Fitting a helical minibinder to a Brevibacillus transporter

How does a small helical protein grip a surface built from strands and proline-rich loops? This site on a Brevibacillus transporter mixes oily and aromatic side chains with charged groups, so a binder has to cover the greasy parts without leaving polar atoms cut off from both water and partners.

The target sequence is: MAYNFPPGPPGGGNFPGPPPGPPPSTIPFRGFQQQRFSSFRPCLFRNTFVWLRNGNQFWFYPVFVVPGGASGYRWTGNRWRFYALEIRRVEHFACF

The starting minibinder, 82 residues long, is: SQEEEEEELEDDRNILLTLKFMSNDIESIKNKNIPLKVVEILKYVLEIHRREIAKLKHPSKETLDLFKHVKKETKKLDARFQ

Backbone model:
Amino acid sequence: MAYNFPPGPPGGGNFPGPPPGPPPSTIPFRGFQQQRFSSFRPCLFRNTFVWLRNGNQFWFYPVFVVPGGASGYRWTGNRWRFYALEIRRVEHFACF
Amino acid sequence: SQEEEEEELEDDRNILLTLKFMSNDIESIKNKNIPLKVVEILKYVLEIHRREIAKLKHPSKETLDLFKHVKKETKKLDARFQ
């Protein structure tokens, strides 16, 4: 089904926004993963660890997927900040 | 501060970029049968953008105008399910 989206975020009754707390404290092991994705669609509303091609790494929480990327929230180390991410910058990502 | 102003400008640009993609997505699907779930997702994401725009001291006119446009188009899609 072309328009089948994953379920909405947890926390019923809340308005949309970033996750209420920080991402996992442990950086995931990159070597083993369930599936490589060509888009962030499977990771919508899930904590997603991103490895950029330039070597930067961060937790990301995608809330909207477009053909060239996704937007959502990037963990800065102390808060979630709204961020738009182009998939061409991404070497790898994994969601949990 | 100058750092705070630069962060706000960056936030405005990220919001605007996402709204442009939303507008394009809506244009691509407006002539198709779409499930209610798609409209629910659009409304959810639109509310995220409303909240982020509300945090800006000086949101750009381009961002405000595009938000209003995307909101209007989303309401048209929602009206199909009235």

The structures here are models, so every effect on binding is a prediction, not a measurement. Each mutant is built on and compared with the template, the best design so far. Changes are always in the binder.

Problem: What do E5K, D25Y, V38T and H58K do together? Binder D25 grazes target F64, V66 and P67, binder V38 rests on target Y3 and F5, and the other two have no lasting contact.

Solution: The mutant is predicted to improve binding and becomes the template. Y25 settles against target V66, T38 lets go, and binder F21 gains target G69 and A70. A ring plausibly suits this oily patch better than a carboxylate, though no single change can take the credit.

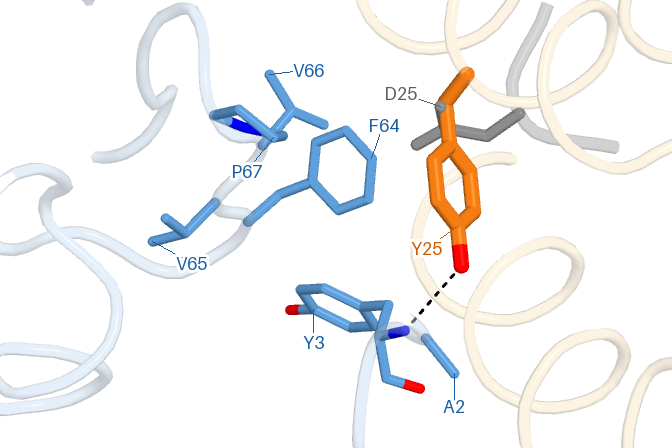
D25Y near target F64, V66 and P67, with the old side chain gray, the new one orange and target residues blue. In every panel, a dashed line is a polar contact in that particular model; the description keeps to bonds found in a majority of the models.

Problem: How does E7Q with E52D fare? Binder E7 forms a salt bridge with target R79 and lies against target R81, with a backbone hydrogen bond. Binder E52 touches target F82.

Solution: The pair is predicted to impair binding, so the template stays. Q7 still touches target R81 but loses both polar interactions, and D52 no longer reaches the target. Lost charge, lost length or both may be responsible.

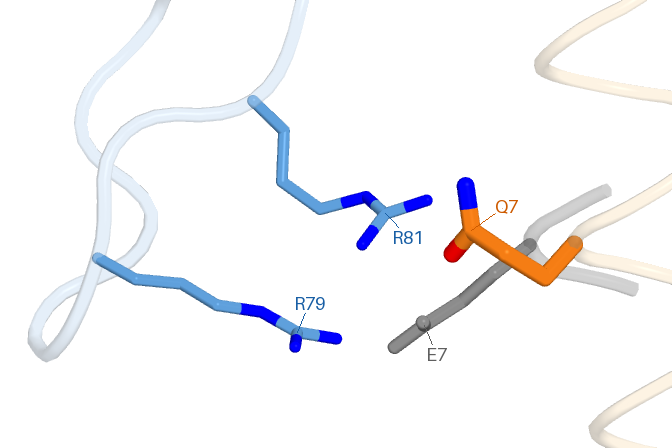
E7Q beside target R79 and R81.

Problem: Binder I41, on the second helix, leans on target F5. What happens with I41W?

Solution: This change is predicted to improve binding and is kept. W41 meets target P6, F45 and F64 and hydrogen bonds to the backbone of target V63. The indole probably helps by offering both a broad nonpolar face and an NH donor.

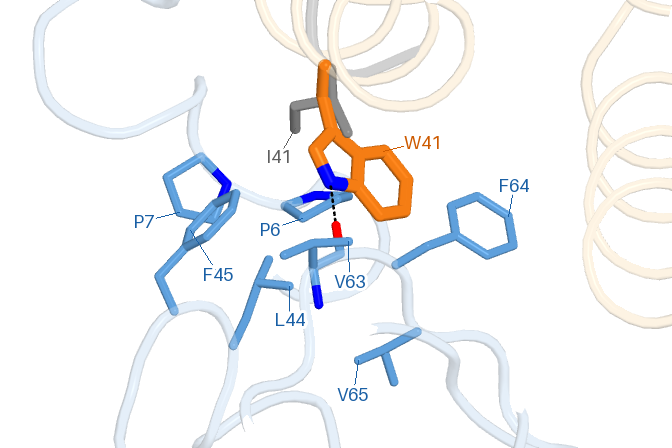
I41W near target P6, F45, V63 and F64, with the old binder laid onto the new pose.

Problem: What about T18W, W41I, H49W and E52Q at once? Binder T18 hydrogen bonds to target S71, W41 holds the contacts just described, and binder H49 and E52 touch target F82.

Solution: Together they are predicted to impair binding severely, and the template stands. The mutant finds no reliable placement, so its contacts cannot be read. Two new tryptophans may crowd the interface just as a useful one is removed.

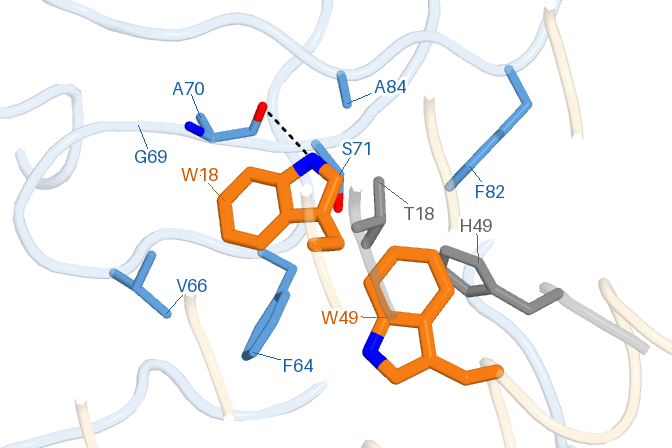
T18W and H49W with target F64, S71, F82 and A84.

Problem: Binder Y44 lies against target P9, P16 and F45. What does removing its hydroxyl with Y44F do?

Solution: The change is predicted to impair binding and is dropped. F44 keeps the same partners, so its own contacts do not explain the result. The cost may be indirect, since binder W41 loses its hydrogen bond and binder I48 loses target F82.

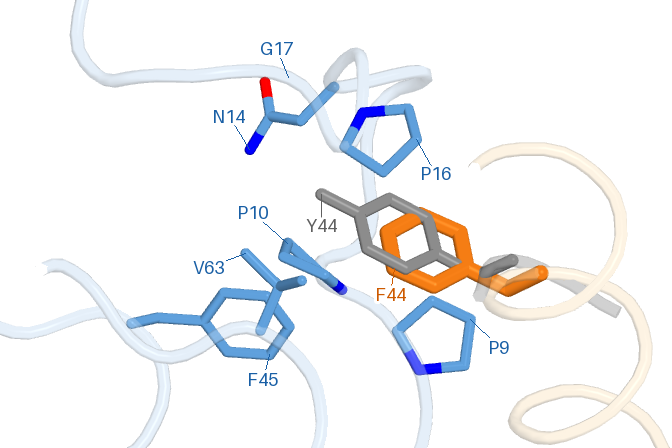
Y44F among target P9, P16 and F45.

Problem: What follows from E47D and I48Q? Both original residues touch target P16, and binder I48 also meets target V63 and F82.

Solution: This mutant is predicted to impair binding and is set aside. D47 loses contact, Q48 lies against target F15 instead, and binder W41 loses its hydrogen bond. A polar amide probably suits the oily patch less well than isoleucine, although the shorter acid may contribute.

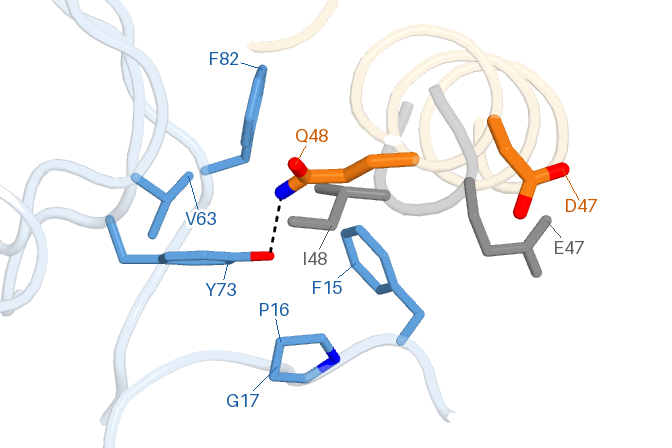
I48Q and E47D near target F15, P16, V63 and F82.

Problem: In a binder loop, N33 brushes target F5 and P35 rests on it. How do N33S and P35S fare?

Solution: The two serines are predicted to impair binding greatly, and neither is kept. S33 has no lasting contact, S35 only grazes target F5, and binder W41 again loses its hydrogen bond. Removing proline may loosen the loop leading into the second helix, but the pair does not isolate that effect.

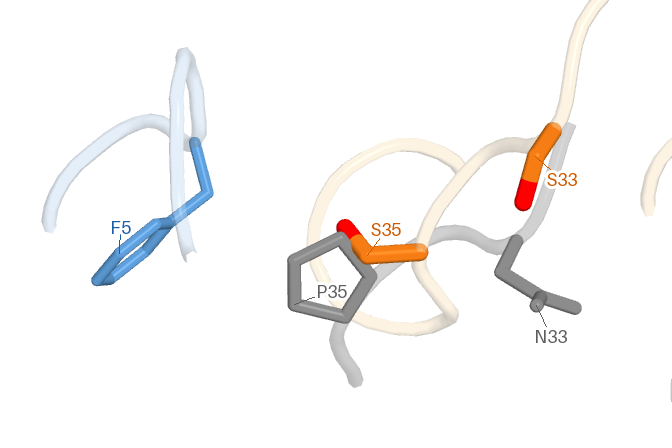
P35S and N33S beside target F5.

Problem: What do N14K and H49A bring? Binder N14 lies along target F82, Y83 and A84, hydrogen bonding to the backbone of the last. Binder H49 touches target F82.

Solution: The pair is predicted to improve binding greatly and joins the template. K14 keeps those contacts despite the nearby positive charge of target R89, while A49 makes none. Binder T18 gains target F82, and binder L17 gains target L85. A smaller residue at 49 may let the helices settle differently, though this mutant alone cannot divide the credit.

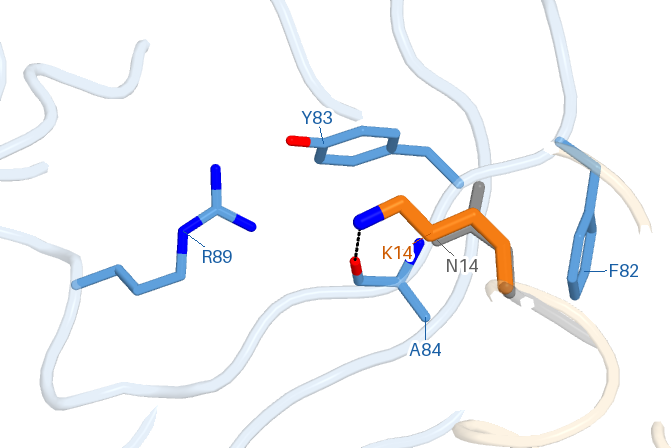
N14K beside target F82, Y83, A84 and R89.

Problem: Binder D65, on the third helix, has no lasting target contact. What does reversing its charge with D65K do?

Solution: Predicted binding is about the same, and the template keeps D65. K65 also makes no contact, so the charge is probably too remote to matter.

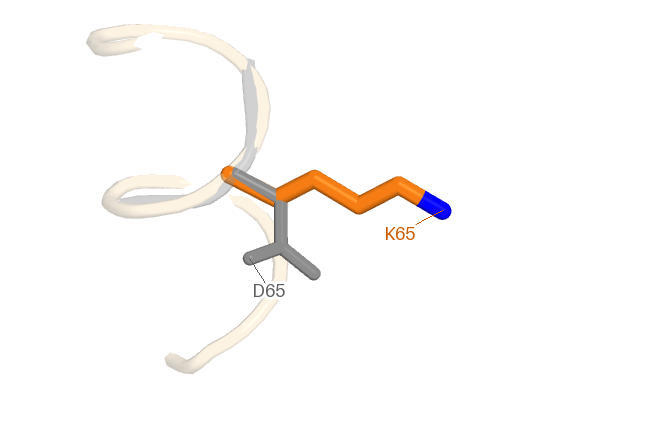
D65K, with no target residue close enough to draw.

Problem: Binder M22, on the first helix, touches target F64. How does M22W compare?

Solution: Tryptophan here is predicted to impair binding, so M22 stays. W22 still meets target F64, but binder F21 loses that ring and binder L17 loses target L85 and E86. The extra bulk may displace its neighbors.

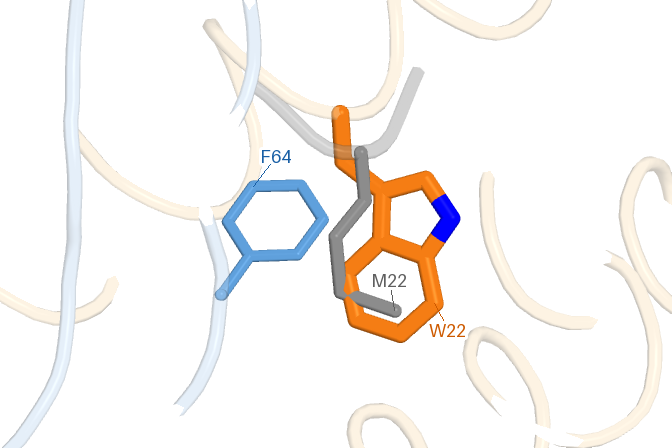
M22W beside target F64.

Problem: What happens with K14N and Y44M? Binder K14 runs along target F82 to A84, and binder Y44 touches target P16 and F45.

Solution: The mutant is predicted to leave binding essentially unchanged and is not adopted. N14 retains target Y83 and the backbone hydrogen bond, and M44 keeps both partners. Flexible methionine seems able to stand in for the ring.

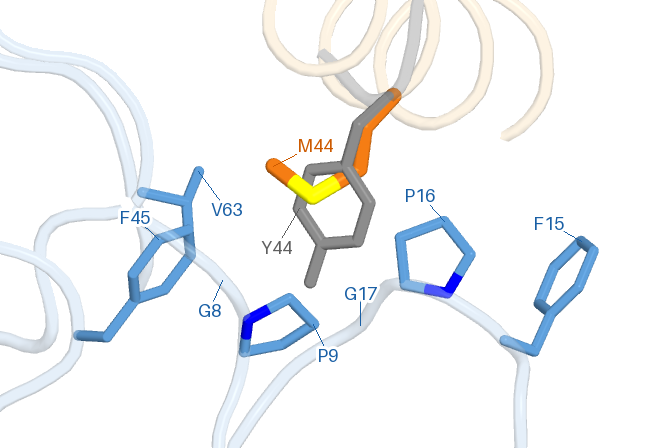
Y44M near target P9, P16 and F45.

Problem: Binder Y25 now covers target F64 and V66. What is the effect of Y25V?

Solution: Valine is predicted to impair binding, and Y25 remains. V25 touches the same two residues, so no lost partner explains it. A short, branched side chain may cover them less fully and sit less comfortably in a helix.

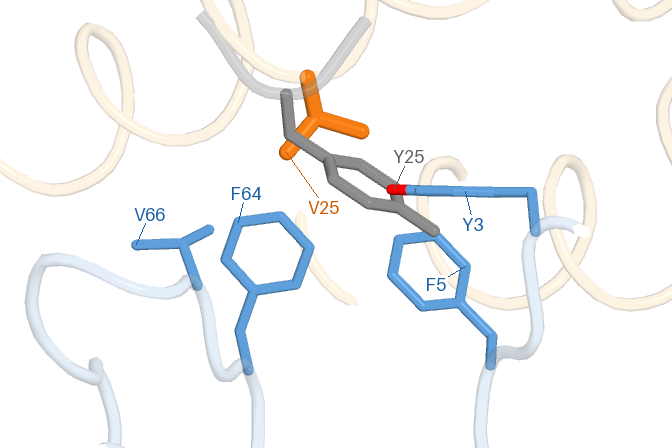
Y25V beside target F64 and V66.

Problem: How do K14H and E52Q fare? Both original residues touch target F82, and binder K14 also meets target Y83 and A84.

Solution: Predicted binding holds level, and the template is unchanged. H14 keeps the hydrogen bond to the target A84 backbone, and Q52 still reaches target F82. Length may matter more than charge at binder position 52.

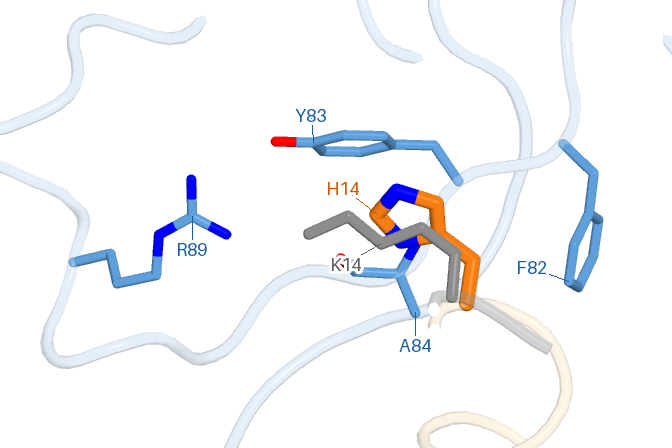
K14H near target F82, Y83, A84 and R89.

Problem: What comes of K37Q, E40Q, V45I and I48D? Binder K37 and E40 have no lasting contacts, V45 touches target F64, and I48 sits among target P16, V63, Y73 and F82.

Solution: These changes are predicted to impair binding sharply and are discarded. The binder shifts, with Q37 touching target N4, I45 keeping target F64, and Q40 and D48 making no contact. The cost of burying a charge at 48 is a likely cause, though it is not tested alone.

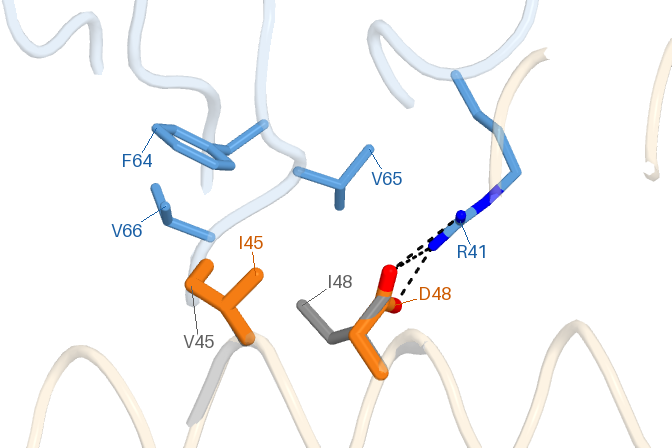
I48D and V45I with target R41, F64, V65 and V66, the old binder laid onto the new pose.

Problem: Binder I15 leans on target F82. What does I15M do?

Solution: Little difference in binding is predicted, so I15 stays. M15 touches the same ring, suggesting that either nonpolar side chain serves.

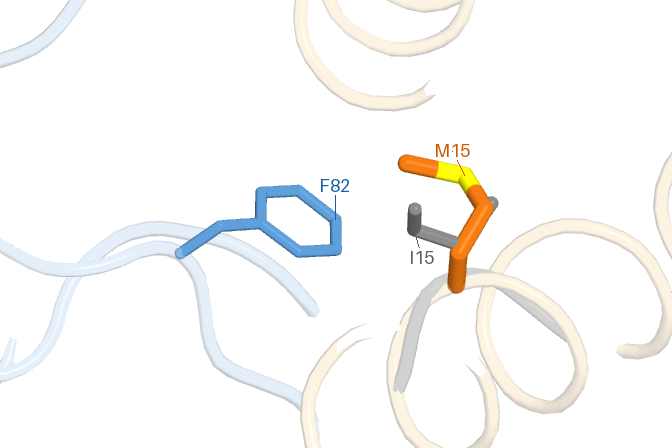
I15M beside target F82.

Problem: Binder T38 and K43, on the second helix, have no lasting target contacts. What about T38L and K43F?

Solution: Modeled binding stays about the same, and neither change is kept. L38 only brushes target F5 and F43 finds no partner, so the added oily surface probably goes unused.

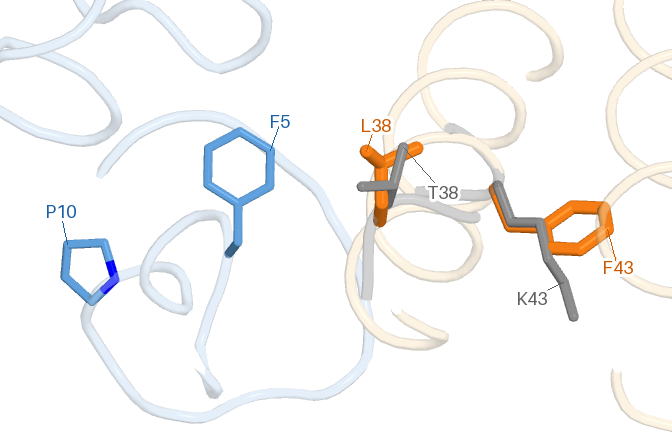
T38L and K43F with target F5 and P10.

Problem: Binder K14 lies along target F82, Y83 and A84, close to target R89. What does K14N do alone?

Solution: The reversal is predicted to leave binding much as it is, and the template keeps K14. N14 touches target Y83 and preserves the hydrogen bond to the target A84 backbone. Since lysine appears dispensable, H49A probably accounts for most of the earlier pair's gain.

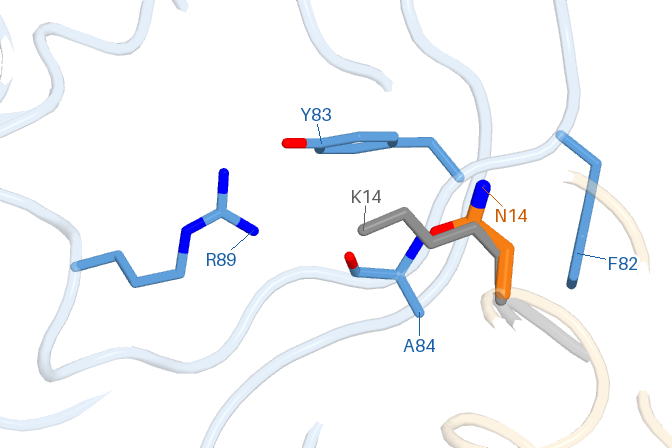
K14N beside target F82, Y83, A84 and R89.

The best design overall carries E5K, N14K, D25Y, V38T, I41W, H49A and H58K. Together these are predicted to improve binding greatly over the start, and the interface is modeled with confidence.

Its sequence is: SQEEKEEELEDDRKILLTLKFMSNYIESIKNKNIPLKTVEWLKYVLEIARREIAKLKKPSKETLDLFKHVKKETKKLDARFQ

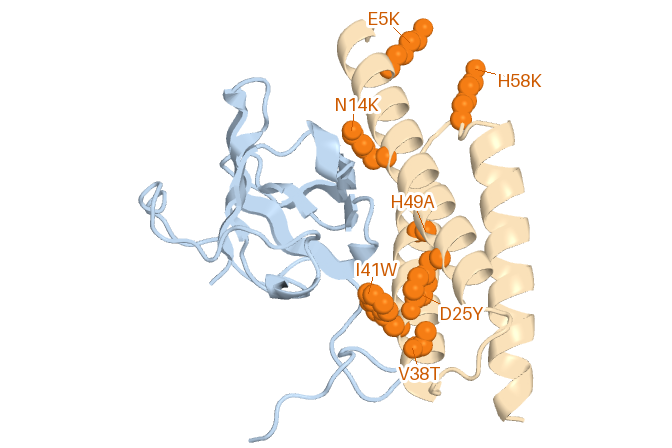
The final complex, with the target pale blue, the binder pale orange and side chains that differ from the start as orange spheres.

For this target, the predictions favor two helices that cover target F64, V66 and F82 with well-fitted nonpolar side chains. On the binder's first helix, that means rings at 21 and 25, methionine over tryptophan at 22, and isoleucine or methionine at 15. Polar contacts accompany them: binder D11 pairs with target R81, binder T18 bonds to target S71, and lysine, asparagine or histidine at binder position 14 bonds to the target A84 backbone.

On the binder's second helix, the predictions favor tryptophan at 41, bonded to the target V63 backbone, along with tyrosine or methionine at 44, isoleucine at 48, a small alanine at 49, and glutamate or glutamine at 52. They disfavor phenylalanine at 44 and valine at 25. With less certainty, because the changes come in groups, they also argue against polar or charged residues at 48, shorter acids at 47 and 52, tryptophans at 18 and 49, and serines in place of the loop's N33 and P35.